# A nanobody against a bacterial J domain-containing protein

The starting design was a nanobody modelled across the helices and an adjoining loop of a J domain-containing protein from Bacteria candidate phyla.

Target sequence: MDHFEVFGLPRRLGIDAAELQRAFYELSRRSHPDFHQAAPPERQAEILEASARLNAAYRVLRDPIARVEYLVRLEEGRDTKEGATVKPKAPPELL

Starting nanobody: DVQLVESGGGLVQPGGSLRLSCAASESISNMFFIAWYRQGPGEQRELVAVIFFGGITSYADSVKGRFTISRDNAKNMVYLLMSNLRPEDTAVYYCNRGINSPWGQGTQVTVSS

Backbone model:
């Protein structure tokens, strides 16, 4: 699951920053651990993972430069580690 | 684009129940989230329920305890079970999965005596 898929976006540079921010805040509220403290431990782990993926995706996609660098990495490989800027000689799955 | 088609709305009395369906044109198993939204007359569209990957759910306070969102990955279906319906739940209901996902026609729910 890449960062564009987290927000249901096509892999393109054109993103409406205001819409991205509104989506992030709404989804962040719904996945915030403070609102799931009564859930069983396995559910809390799922909430933390969802929150982490959402935050990582927003951090990259909100910044036009980071977004370009990320998109280049996706086009060069099939599996890209979050936030990594790499120039691989081998497919990402071997790293 | 993934197409999401809503169905199952209707006219119901206060205290009644309905189950809405959302049929996806593609696999939903790897979608980060799918959510139900509603828009009442003259109102802005609001999120009422969300199901994230892994199956965790969250609800707006106004529907918590009355609405249940669920998914069936094998059938590419998402459901919203609505119980103890109130007149203020009257709205067009939509399902959606992202910023650039097109909105469907929605399904009308009318709660009136």
């Amino acid at each position: 699951m890449d960062h564009f898929e987290v927000f249901g976006l096509p892999r393109r540079l054109g993103i409406d920053a205001a819409e991205l921010q509104r989506a992030f805040y709404e989804l962040s509220r719904r996945s915030h651990p403070d609102f799931h403290q009564a859930a069983p431990p396995e559910r809390q782990a799922e909430i933390l993972e969802a929150s982490a993926r959402l935050n990582a995706a927003y951090r990259v996609l909100r910044d036009p430069i980071a977004r370009v660098e990320y998109l280049v990495r996706l086009e060069e490989g099939r599996d890209t580690k979050e936030g990594a800027t790499v120039k691989p000689k081998a497919p990402p799955e071997l790293l | 684009d993934v197409q999401l088609v809503e169905s199952g709305g209707g006219l119901v009395q206060p205290g009644g129940s309905l189950r809405l369906s959302c049929a996806a044109s593609e696999s939903i198993s790897n979608m980060f989230f799918i959510a139900w939204y509603r828009q009442g007359p003259g109102e802005q569209r609001e999120l009422v329920a969300v199901i994230f990957f892994g199956g965790i759910t969250s609800y707006a306070d106004s529907v918590k305890g009355r609405f249940t969102i669920s998914r069936d990955n094998a059938k590419n279906m998402v459901y919203l079970l609505m119980s103890n319906l109130r007149p203020e739940d009257t709205a067009v209901y939509y399902c959606n999965r992202g910023i650039n996902s097109p909105w469907g026609q929605g399904t009308q729910v009318t709660v009136s005596s």

Numbering is sequential along each chain and follows no antibody scheme. All structures were computed, and every verdict on binding rests on a prediction, with nothing measured.

In CDR1, the binder's F32 lay against target M1, V6, A50, R53 and L54, while F33 rested on target L27. Binder L47, V50, F52, S58 and Y59 gathered around target R30, and I56 reached target E46 and I47. In CDR3, R97 formed a salt bridge with target E5, and I99 paired backbones with target F7 while nestling among nearby side chains.

## The target's N-terminal stretch

The first step, F53T in CDR2, came out level with the starting design in the prediction and was not kept. The phenylalanine had leaned on target M1 and R53, whereas threonine only grazed M1, and the binder's R97 lost its salt bridge. The ring therefore seemed dispensable.

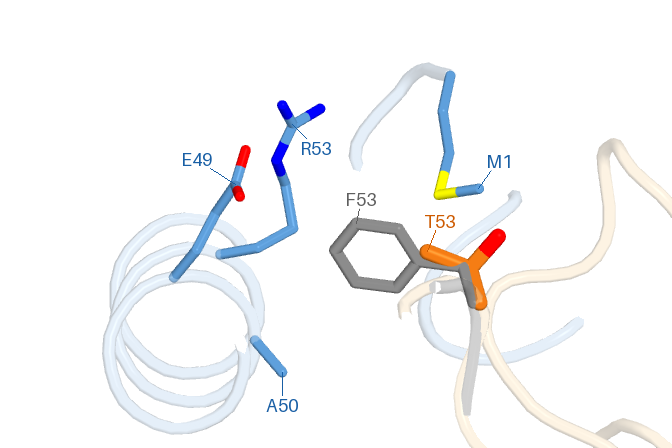
F53T near target M1, E49, A50 and R53, with the old side chain gray, the new one orange and target residues blue. Each close-up shows one of several predicted models, with close polar atoms joined by dashes; the description keeps to bonds found in a majority of the models.

G98D in CDR3 came out behind in the prediction. Glycine had brushed target F7 and G8, and the aspartate variant could not be placed reliably. A charged side chain may fit poorly so near the target's backbone.

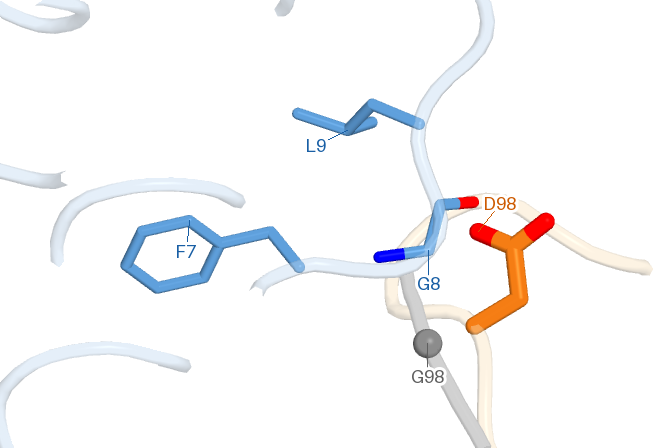
G98D beside target F7, G8 and L9.

N100G came out far ahead in the prediction and became the running best. Asparagine had rested on target P10, while glycine made a backbone-to-backbone hydrogen bond with target G8. Removing the side chain probably let CDR3 approach closely enough to extend the pairing begun by I99.

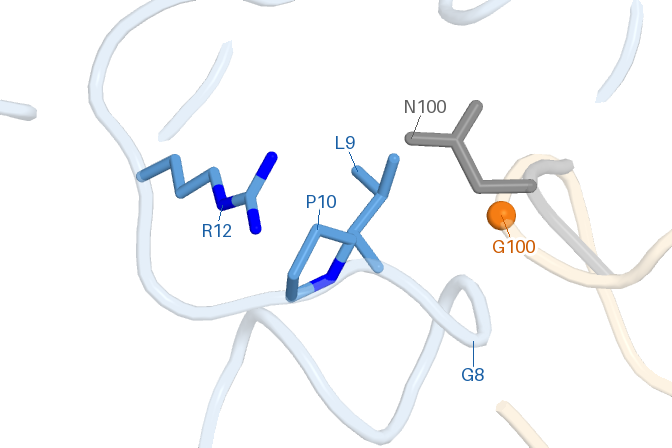
N100G with target G8, L9, P10 and R12.

## CDR2 and its neighboring loops

With N30Y/G54R, the prediction showed a draw, and the running best stood. Binder position 30 skimmed target M1 and E5 with either side chain. Unlike glycine, R54 pressed against target E46 and formed a salt bridge with E49, and the binder's F53 gained contacts too. However, the new arginine sat near target R53, where repulsion may have offset these gains.

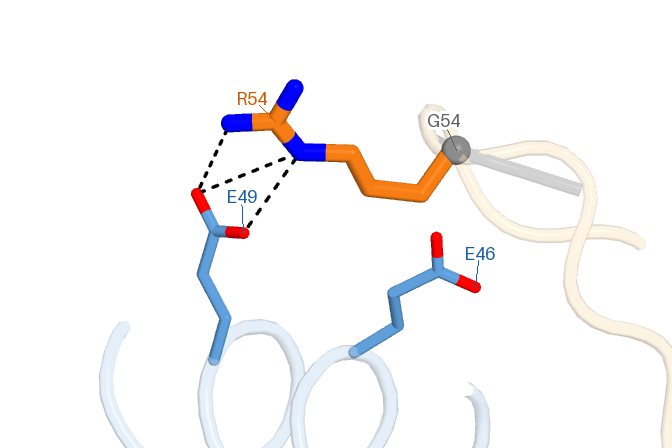
G54R beside target E46 and E49.

V50L/G54D/G100S fell far behind in the prediction, with no dependable pose. Valine had supported target R30, G54 had lain near target E46, and G100 had bonded to target G8. Crowding at either tight spot or repulsion between acids could be responsible, but the step did not separate them.

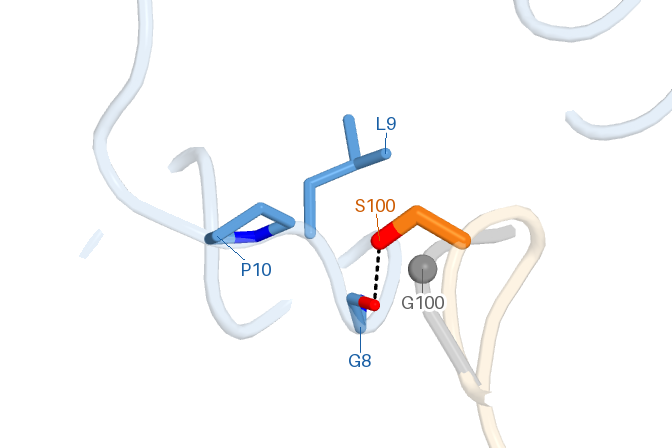
G100S with target G8, L9 and P10.

The prediction put F53D/G54E/R97L far behind, and its placement was uncertain. The substitutions removed the ring touching target M1 and the arginine paired with target E5, while adding acids near target E46. Charge mismatch was plausible, though no single substitution could be blamed.

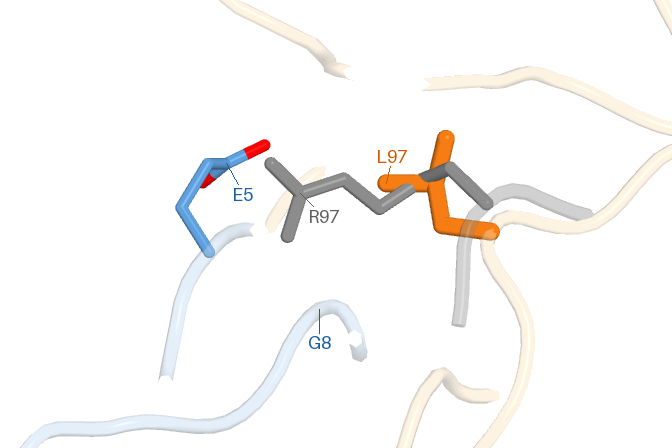
R97L laid onto the earlier design's pose, with target E5 and G8.

F33Y/I56W came out ahead in the prediction and was carried forward. Tyrosine kept the contact with target L27. Isoleucine had touched target R43, E46 and I47; tryptophan gave up E46 but spread to R30, S31, H36 and A50. That broader coverage may have outweighed losses elsewhere, including the hydrogen bond from binder S58, although neither substitution was tested alone.

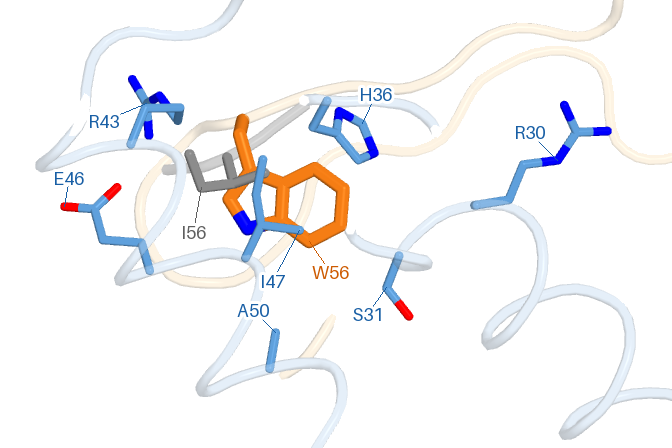
I56W among target R30, S31, H36, R43, E46, I47 and A50.

F32L/F53W finished far behind the running best in the prediction. Leucine held much of the old patch, trading target A50 for L54, and tryptophan moved from target M1 to E46 and E49. The binder's Y33 gained a hydrogen bond to target V6, but F52 left target L27 and G100 lost its bond to G8. The pair seemed to shift the nanobody off useful anchors.

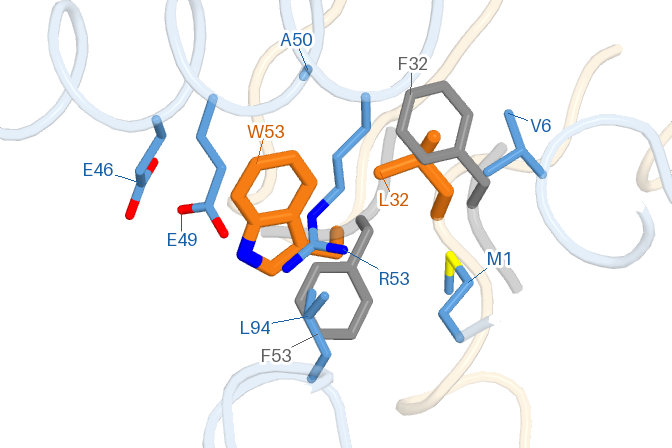
F32L/F53W with target M1, V6, E46, E49, A50, R53 and L94.

F53I/G55D/Y59H moved ahead in the prediction and became the running best. The new residues did little directly: I53 only grazed target M1, D55 had no steady partner, and H59 kept tyrosine's backbone bond to target R30. Elsewhere, the binder's R45 gained a backbone hydrogen bond to target R22, and S58 recovered its bond to R30 as W56 drew away from that residue. A small reseating may explain the gain, which belonged to the set as a whole.

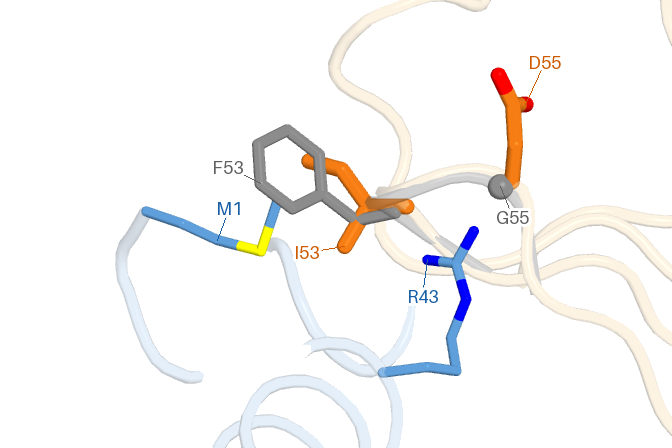
F53I/G55D near target M1 and R43.

## Hydrophobic contacts and close backbone approaches

Y33Q came out far behind in the prediction. Tyrosine had covered target L27, and with glutamine the complex had no trustworthy arrangement. Since phenylalanine had also made this contact, the leucine appeared to need a broad, ring-shaped partner.

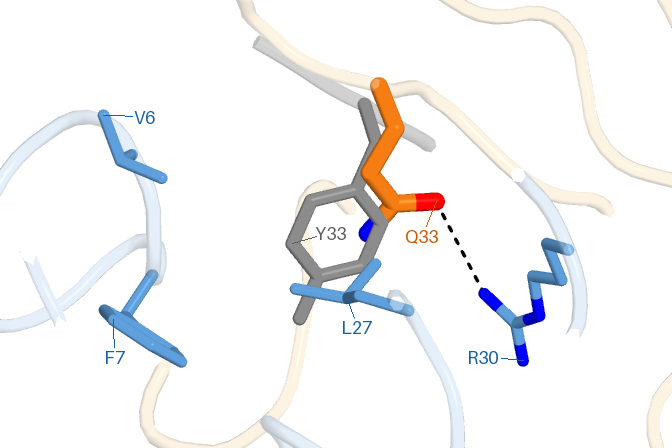
Y33Q with target V6, F7, L27 and R30.

I99E likewise landed far behind in the prediction, without a settled pose. Isoleucine had lain against target L9, E19 and L20 while its backbone bonded to F7. Glutamate would bring a charge among those leucines and close to another acid, probably a costly combination.

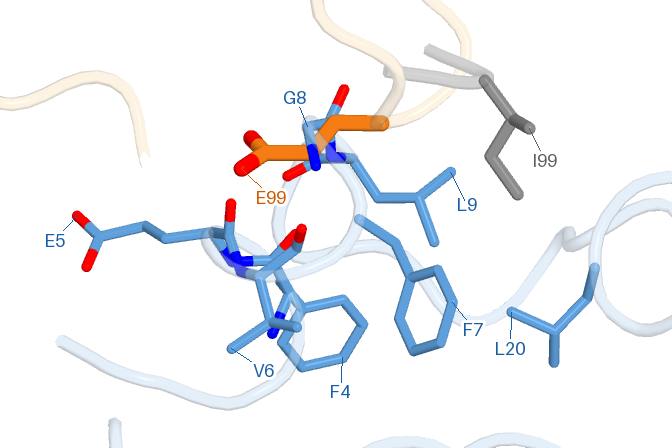
I99E laid onto the earlier design's pose, with target F4, E5, V6, F7, G8, L9 and L20.

For G54H, the predicted result was far behind the running best. Histidine kept the backbone hydrogen bond that glycine now made to target R43 and added contact with E46. The binder's W56 regained target R30, while R45 lost its bond to R22. These modest changes did not explain so large a drop, and bulk alone was a doubtful cause, since arginine had been tolerated in an earlier design.

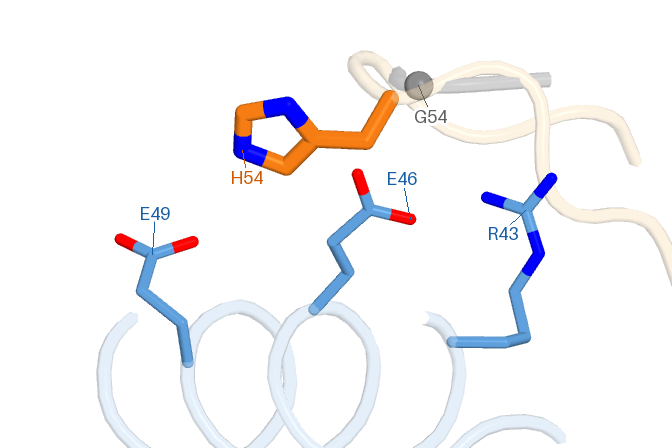
G54H beside target R43, E46 and E49.

G100L dropped far behind in the prediction. Leucine reached target L9 and E19, but the backbone bond to G8 disappeared, as did those from binder I99 to target F7 and binder R45 to target R22. As with the original asparagine, a side chain here seemed to obstruct the close backbone pairing.

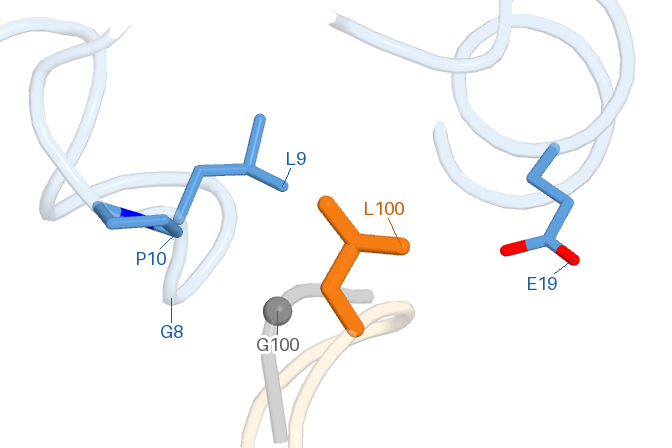
G100L with target G8, L9, P10 and E19.

## The aromatic face against the helices

F52P came out far behind in the prediction and could not be positioned with confidence. Phenylalanine had spanned target L27 and R30. Proline lacks that reach and may also have distorted the start of CDR2.

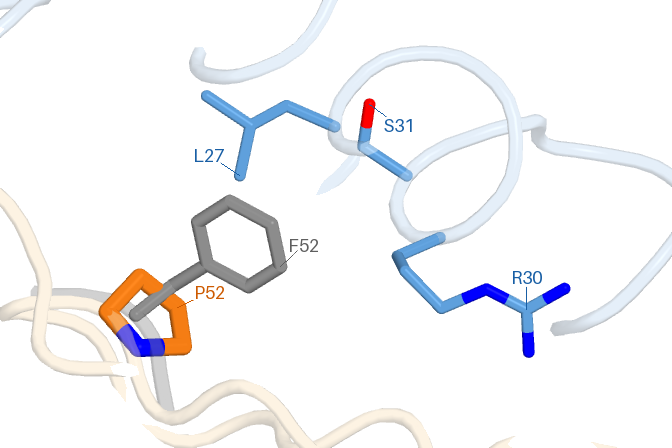
F52P laid onto the earlier design's pose, with target L27, R30 and S31.

F52L/G54M/T57N also trailed far behind in the prediction, with no reliable placement. It replaced the ring over target L27 and R30, the glycine bonded to R43, and a threonine that brushed H36. Leucine's hydrophobicity did not rescue the combination, but its own effect remained unknown.

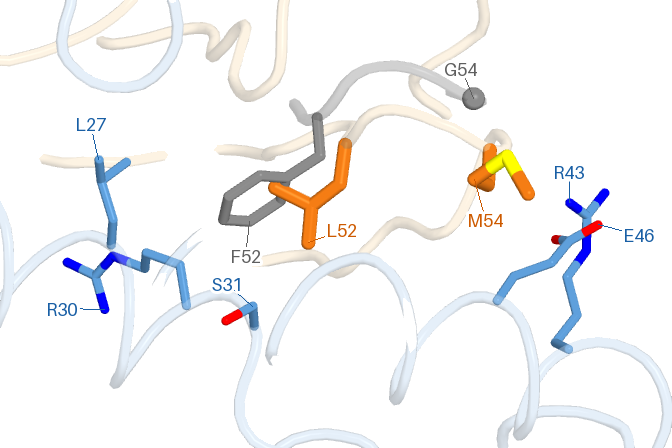
F52L/G54M with target L27, R30, S31, R43 and E46.

The prediction placed F32L/Y33M/W56R far behind and left its pose unresolved. The aromatic rings facing target V6, L27 and I47 were removed together, and the new arginine would lie near target R43. Lost surface and repulsion could both have contributed.

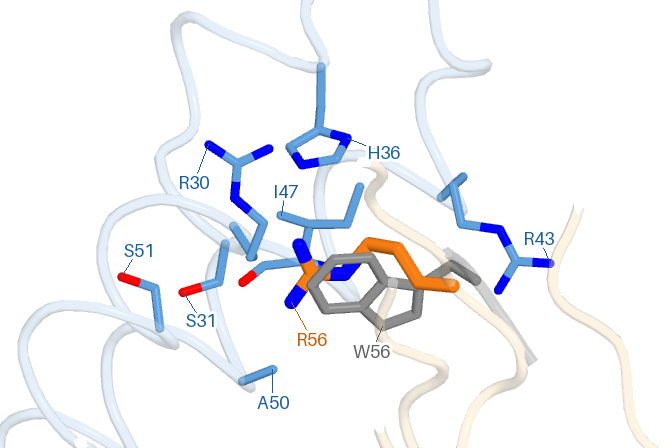
W56R laid onto the earlier design's pose, with target R30, S31, H36, R43, I47, A50 and S51.

F32Y/G54T ended far behind in the prediction. Tyrosine hydrogen-bonded to the backbone of target A50 but lost L54. Threonine exchanged the bond to target R43 for one to the E46 backbone and also touched E49, while binder W56 gained a bond to target R30. The added hydrogen bonds did not pay off, perhaps because a hydroxyl suits the largely nonpolar patch poorly, though position 54 could equally have been responsible.

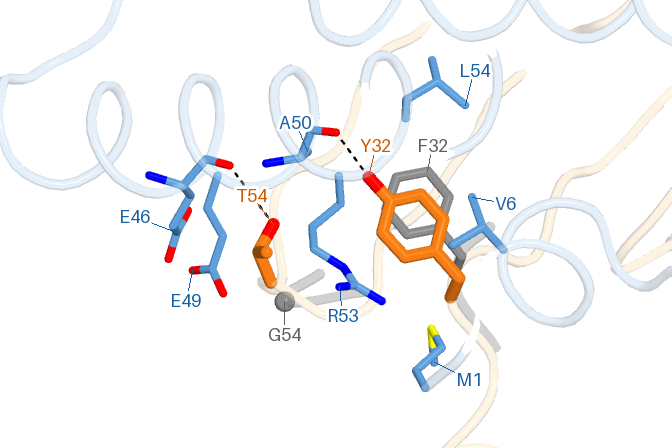
F32Y/G54T with target M1, V6, E46, E49, A50, R53 and L54.

W56E came out far behind in the prediction. Of tryptophan's contacts with target S31, H36, R43, I47 and A50, glutamate retained only I47, and the binder's L47 lost target E26. No salt bridge formed with the nearby arginines, suggesting that this site rewarded coverage more than opposite charge.

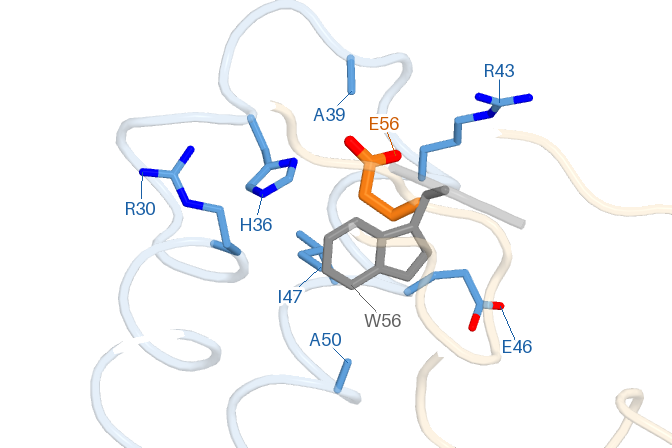
W56E with target R30, H36, A39, R43, E46, I47 and A50.

## The resulting complex

The best design overall carried F33Y/F53I/G55D/I56W/Y59H/N100G. It came out far ahead of the start in the prediction, with a confidently modelled interface.

Final nanobody: DVQLVESGGGLVQPGGSLRLSCAASESISNMFYIAWYRQGPGEQRELVAVIFIGDWTSHADSVKGRFTISRDNAKNMVYLLMSNLRPEDTAVYYCNRGIGSPWGQGTQVTVSS

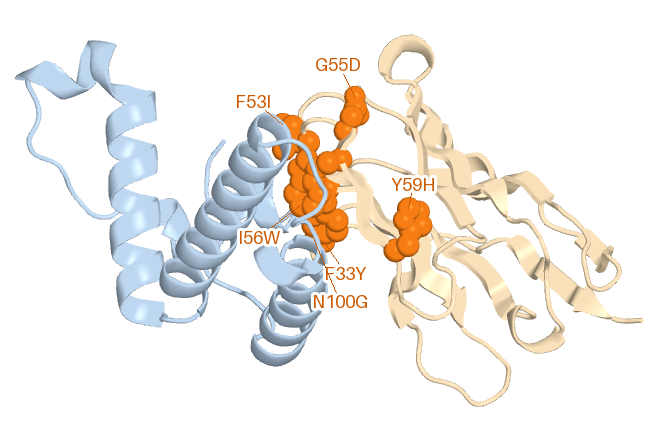
The whole final complex, with the target pale blue, the binder pale orange and the side chains that differ from the start as orange spheres.

## What this target wants from a binder

The predictions favor an aromatic face against the helices: binder F32 on the patch around target V6 and A50, tyrosine or phenylalanine at 33 on target L27, F52 across L27 and R30, and W56 between target H36, R43 and I47. Single substitutions support the rings at 33, 52 and 56, while the case for F32 rests on combined changes. Around target R30, the favored design keeps nonpolar support from binder L47 and V50 and hydrogen bonds from S58 and H59.

At the target's F7 and G8, the predictions favor backbone pairing, with hydrophobic I99 and glycine at binder position 100. Glycine is also the safest choice at binder positions 54 and 98, whereas 53 tolerates smaller uncharged side chains.

They argue against acids at binder positions 56, 98 and 99, against stripping the central rings, and against accepting new side-chain contacts at the cost of the backbone pairing in CDR3.